Researcher: The target is a YjbQ family protein: MAERDAQGIQSVITLSTHRREELIDITREVEAVVARSGVQSGLCNVYVQGATAGIMIQENWDDSVQEDALDLLRRLIPRGVWRHDRQDGNGDAHLKSGLVGPSETIPIIGGKLGLSTWQNIFLCEFDGPRAERRVVVTVLPLGDGHGSR

The starting design is a 92-residue minibinder: SAYRRALEALAELVASQLRELRASSGGSLAEREDALREIMRAAKDAQQAIIRANARLPGGNSERNEALKISAQRRMRQMFDDEFEYLERLAQ

Predicted complex (target, then binder):
Amino acid sequence: MAERDAQGIQSVITLSTHRREELIDITREVEAVVARSGVQSGLCNVYVQGATAGIMIQENWDDSVQEDALDLLRRLIPRGVWRHDRQDGNGDAHLKSGLVGPSETIPIIGGKLGLSTWQNIFLCEFDGPRAERRVVVTVLPLGDGHGSR
Amino acid sequence: SAYRRALEALAELVASQLRELRASSGGSLAEREDALREIMRAAKDAQQAIIRANARLPGGNSERNEALKISAQRRMRQMFDDEFEYLERLAQ
């Protein structure tokens, strides 16, 4: 849902996840929000609403980078050894989420996300499958109201 | 092999699409970048389909086939790097 307030726009991307851990490229969806905003210079914040998911900027061309990231997190944060596992069996997912972080902010340059060639925006699922993950995209113009046009 | 030929055909298709994009007139720099990123996405999807189809075959995950995949990925990566560099120069 797109929302224009204080010369910005806010939209929610919803998606399902299908494996316990996966990285899902949401760059195209975020680009669409930025394009609809009309903002030429500003900031785009991407925030996943959940304590077991994260947002990561990374390459999507070589799949092994994604696998390496998950392998690293699994080595650092193994399953089954956390106190929270007694509640939900997902203590590792909470810690992976906290380490990666729930958000990224990307500059808007010339009306586009200021991503370099090999940068993509990933939703990181650490506790799937989930019928619905919600990613809030907020676009704020630099301070002269360009985004209101 | 069929795998090698499929990967080579994909790389040639990408090269052709990038030549057409560079040769086209009209469109803003932003529109050209969008088109370039769409070519990248389509190439990634096609590459994954080729890789998955090959992985279903006996011996599909051989070291030789892994080397073929890496070689094709590096070739196309260089093509995309060159086109983004060209686009950056146009923006200056």

Where do they meet?

Modeller: Binder helices 2 and 3 cover the target's loop tryptophans, W61 and W118, and reach its charged R28, E31, E59 and K112. All structures and outcomes here come from computed predictions of the interface, not from measurements.

Researcher: What does E38L/M40F, in binder helix 2, do?

Modeller: It ranks worse. F40 reaches target W61 and T117 as well as W118, but leucine cannot keep E38's salt bridge to target R28. Binder R37 also loses its hydrogen bonds to the target backbone.

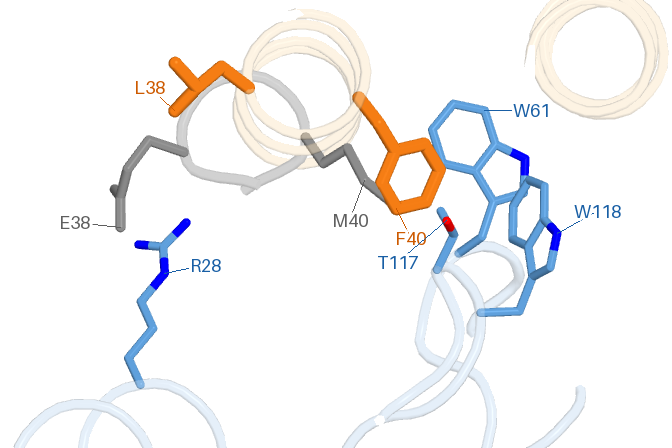
E38L/M40F near target R28, W61, T117 and W118, with old side chains gray, new ones orange and target residues blue. Here and below, any dashes link polar atoms that lie close in one sampled model; the description keeps to bonds found in a majority of the models.

Researcher: And L13S/L18I, in helix 1?

Modeller: The ranking is essentially unchanged. Neither position steadily touches the target before or after, and the starting design remains the baseline.

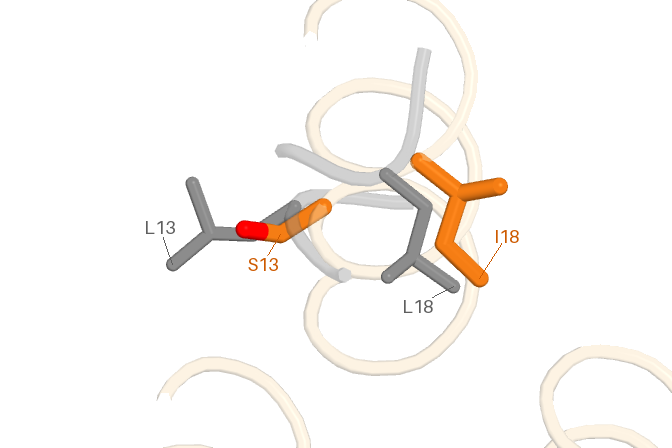
L13S/L18I, with no target residue close enough to draw.

Researcher: E33P/F84I, across helices 2 and 3?

Modeller: It ranks about level and is not kept. Proline gives up contact with target K112, while I84 touches target W118 as well as T117, possibly compensating.

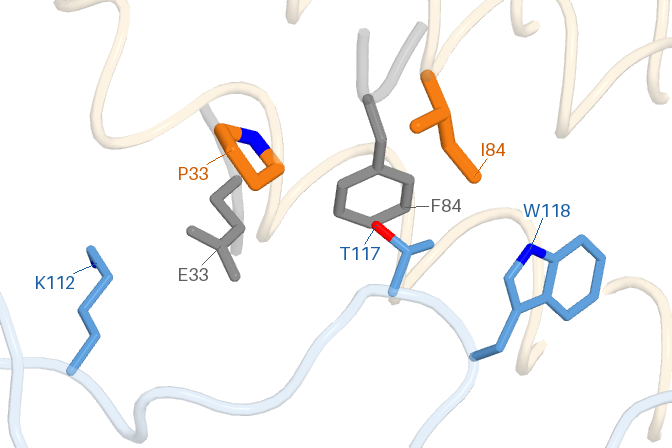
E33P/F84I near target K112, T117 and W118.

Researcher: What about R37F/R41Y, in helix 2?

Modeller: The modelled interface deteriorates. Phenylalanine cannot donate R37's hydrogen bonds to the backbone of target L115 and S116. Y41 stays against target R28 and trades a salt bridge with target E31 for a hydrogen bond.

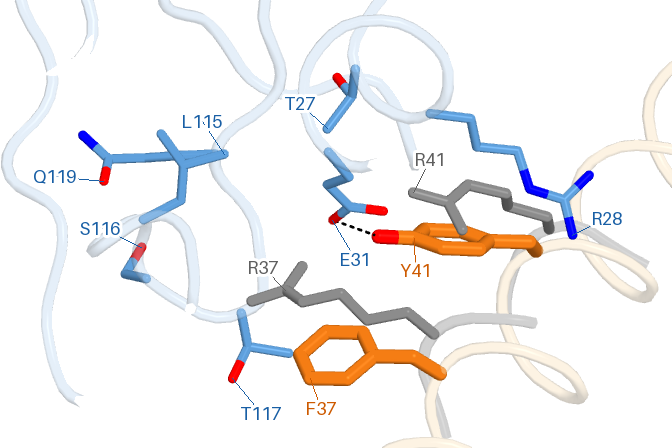
R37F/R41Y near target R28, E31, L115 and S116.

Researcher: R41M/F84W?

Modeller: This is computed to be unfavorable. W84 adds a hydrogen bond to target T117, but methionine leaves target E31 without its salt bridge. Binder R37 and E38 lose their polar links too.

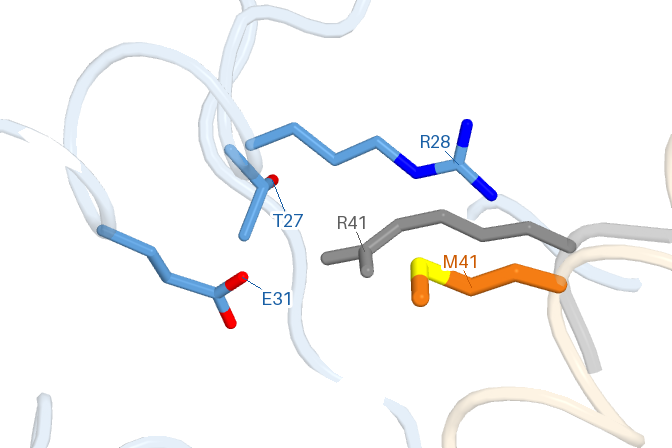
R41M near target T27, R28 and E31.

Researcher: How does D34V/A43L, in helix 2, fare?

Modeller: It ranks worse. Valine still touches target K112 but cannot pair with its charge. L43 only grazes target W61, where the smaller alanine rests snugly.

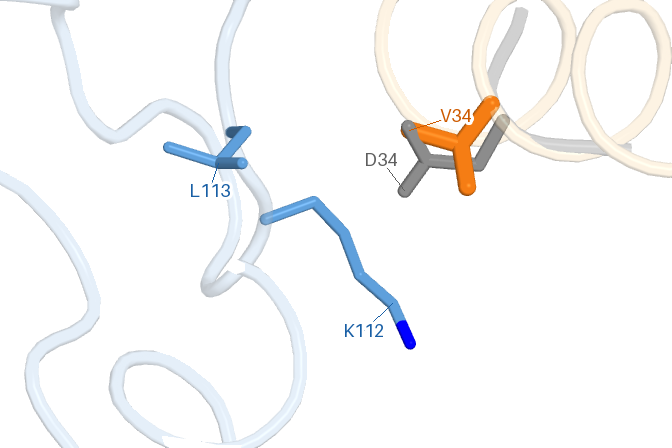
D34V near target K112 and L113, with the old binder overlaid on the new pose.

Researcher: R77M/F80W, in helix 3?

Modeller: It is predicted to impair binding severely. In the baseline, both residues lie against target W61 and W118, and R77 pairs with target E59. The variant has no reliable placement, so its contacts cannot be read.

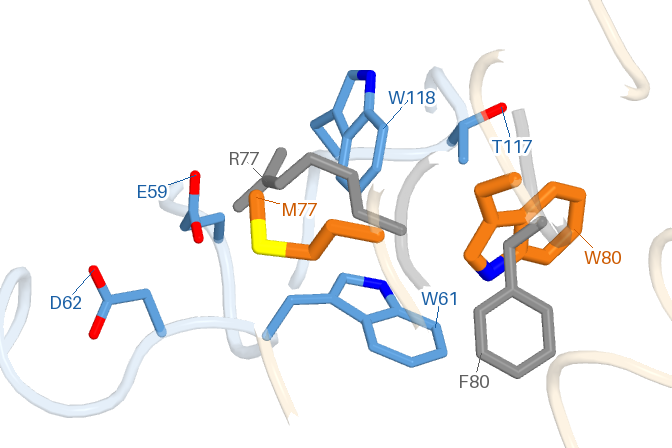
R77M/F80W near target E59, W61 and W118.

Researcher: And R37Y/E38D?

Modeller: The pair is computed to be unfavorable. Y37 leans on target T117 instead of bonding to the backbone. D38 keeps its charge yet loses target R28, perhaps because it is shorter. Salt bridges gained elsewhere do not rescue it.

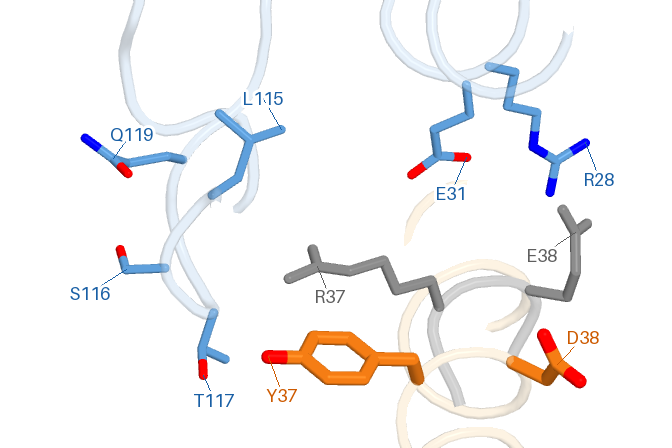
R37Y/E38D near target R28, L115, S116 and T117.

Researcher: K44S/Q73V, across helices 2 and 3?

Modeller: The modelled interface deteriorates. Both positions keep their backbone-mediated bonds, but serine misses the side chain of target N60. Farther away, binder R37 lets go of the target backbone, so the cost may be partly indirect.

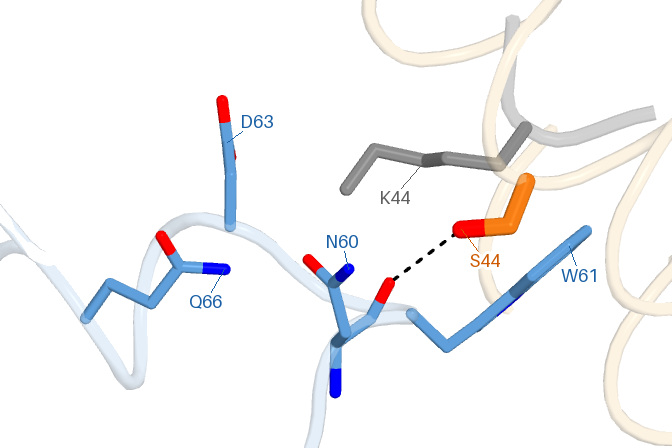
K44S near target N60, W61 and D63.

Researcher: What happens with K44T/R77F?

Modeller: It ranks far worse, with no dependable docking arrangement. Phenylalanine cannot replace R77's salt bridge to target E59, a plausible cause, though this trial does not separate the changes.

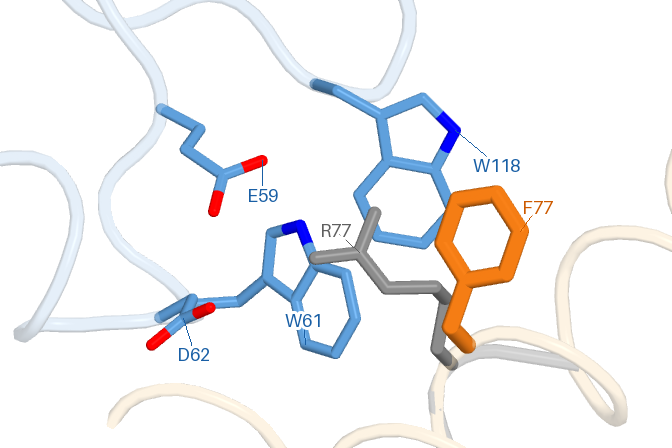
R77F near target E59, W61 and W118.

Researcher: E38Y/R77S?

Modeller: This is computed to be strongly unfavorable, and the binder's position is uncertain. The changes remove the charged partners of target R28 and E59. Every collapse so far involves replacing R77, which suggests it is an anchor, although it never changes alone.

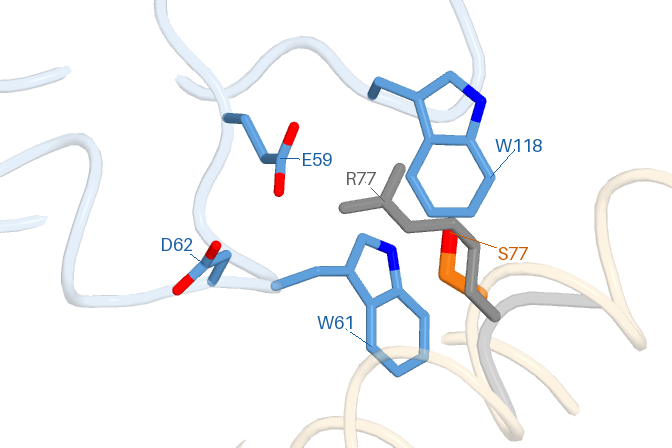
R77S near target E59, W61 and W118.

Researcher: Q73R/M76L, in helix 3?

Modeller: It is predicted to impair binding. R73 gains salt bridges to target D62 and D63, and L76 still meets target W61. However, binder A43 leaves that ring and R37 loses its backbone bonds, which may outweigh the new charge pairs.

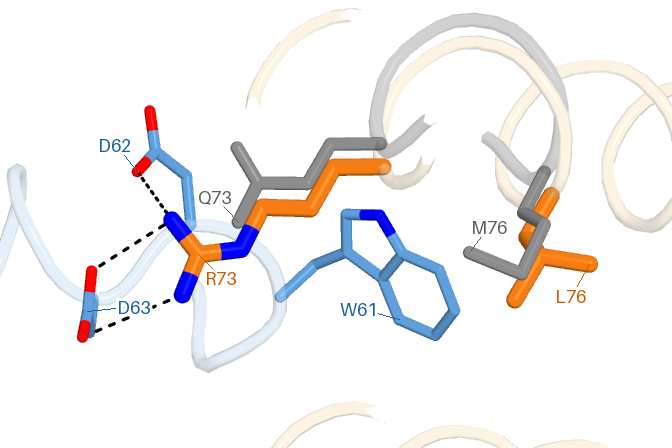
Q73R/M76L near target W61, D62 and D63.

Researcher: And Q73L/F80M?

Modeller: It ranks worse, so the start is still the baseline. L73 loses the backbone hydrogen bond to target W61, and M80 touches only target W118, whereas phenylalanine's broad ring spans both tryptophans.

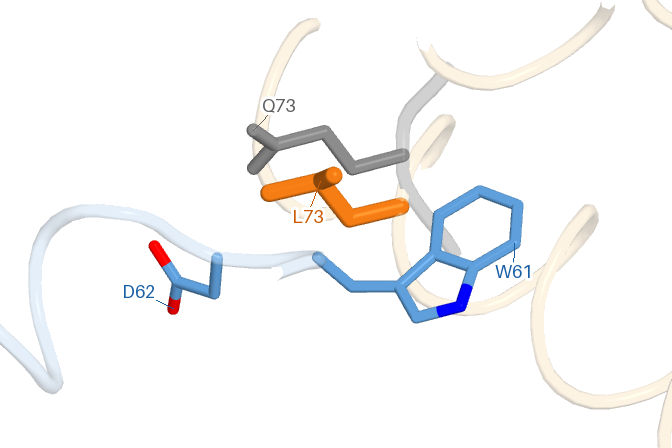
Q73L near target W61 and D62.

Researcher: M40L/Q48H, in helix 2?

Modeller: The modelled interface improves, and this becomes the baseline. L40 contacts target W61 as well as W118. Where Q48 only brushes target D63, histidine rests against target N60 and hydrogen-bonds to W61's backbone. Binder K44 trades its hydrogen bonds with target N60 for a salt bridge to target D25. Either change could supply the gain.

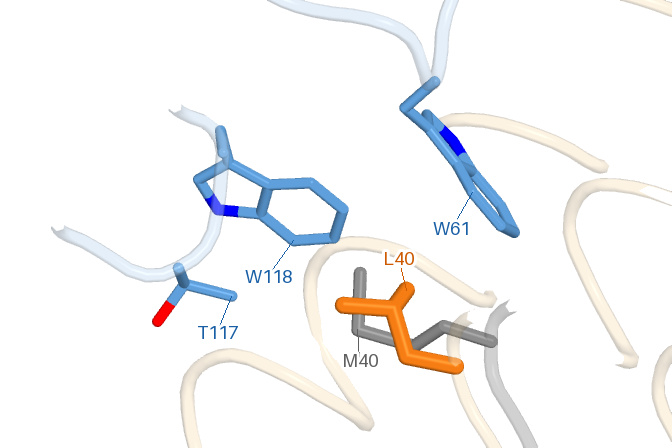
M40L near target W61, T117 and W118.

Researcher: What does A30S/R41Y, in helix 2, do from there?

Modeller: It ranks better, and both changes carry forward. Serine turns a marginal contact with target K112 into hydrogen bonding. Tyrosine lies against target R28 and E31 and hydrogen-bonds to E31, without placing a positive charge beside R28. That suggests R37F was the liability in the earlier R41Y trial, though the backgrounds differ.

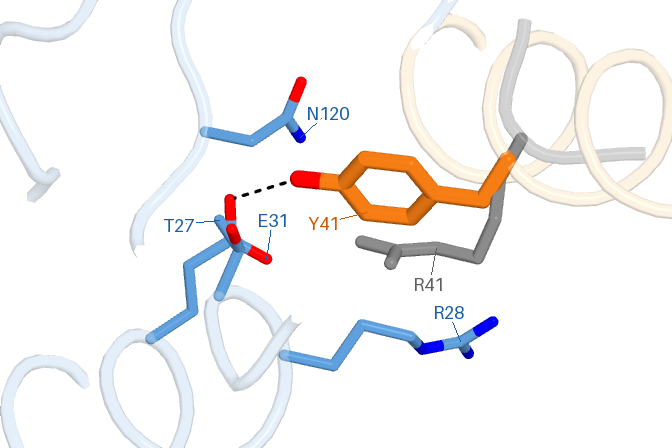
R41Y near target T27, R28 and E31.

Researcher: L40N/Y41K?

Modeller: The modelled interface deteriorates, so the baseline stands. Polar N40 bonds to target T117 but abandons both tryptophans. K41 forms a salt bridge with target E31, yet tyrosine's close fit disappears, as does binder E38's bridge to target R28.

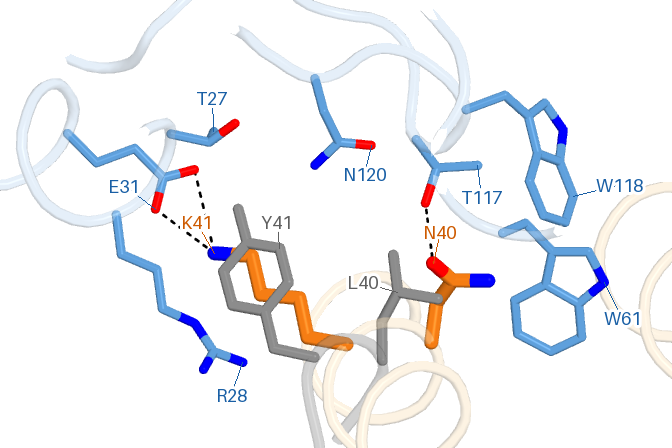
L40N/Y41K near target R28, E31, W61, T117 and W118.

Researcher: And K44T/N61M?

Modeller: It is predicted to improve binding and is kept. T44 stays against target N60 and W61 but loses the bridge to target D25. The binder's own residue 61, in a loop, has no lasting target contact in either form. These contacts do not explain the gain.

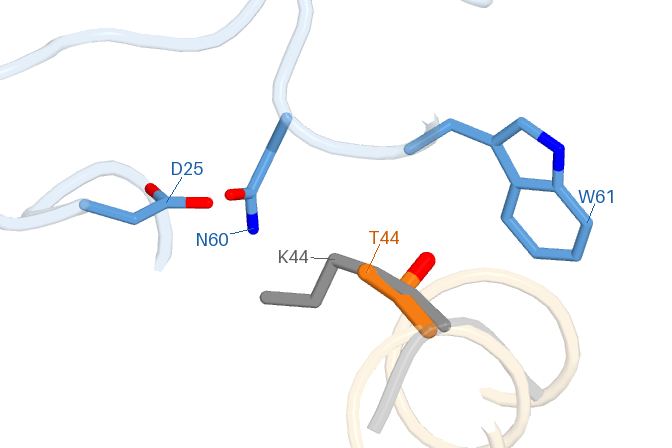
K44T near target D25, N60 and W61.

Researcher: Which design is best overall?

Modeller: The one carrying A30S/M40L/R41Y/K44T/Q48H/N61M, which ranks far better than the start and has a confidently predicted interface: SAYRRALEALAELVASQLRELRASSGGSLSEREDALREILYAATDAQHAIIRANARLPGGMSERNEALKISAQRRMRQMFDDEFEYLERLAQ

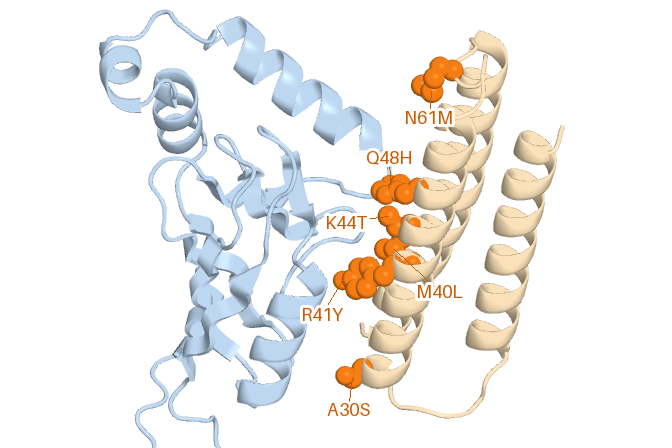
The final complex, with the target pale blue, the binder pale orange and side chains that differ from the start as orange spheres.

Researcher: What does this target want from a binder?

Modeller: The predictions favor nonpolar cover for target W61 and W118, supplied by binder L40 and F80, with A43 and M76 alongside. Around that core, they favor matched charges: binder R77 with target E59 above all, then binder D34 with target K112 and binder E38 with target R28.

They also favor hydrogen bonds from binder S30 to target K112, Y41 to target E31, and R37 and H48 to the target backbone, with binder T44 and Q73 beside target W61. Because the changes come in pairs, these individual roles are inferences. The predictions argue against replacing R77, putting aromatics at 37, shortening or neutralizing E38, making position 40 polar, or adding salt bridges at the expense of existing contacts.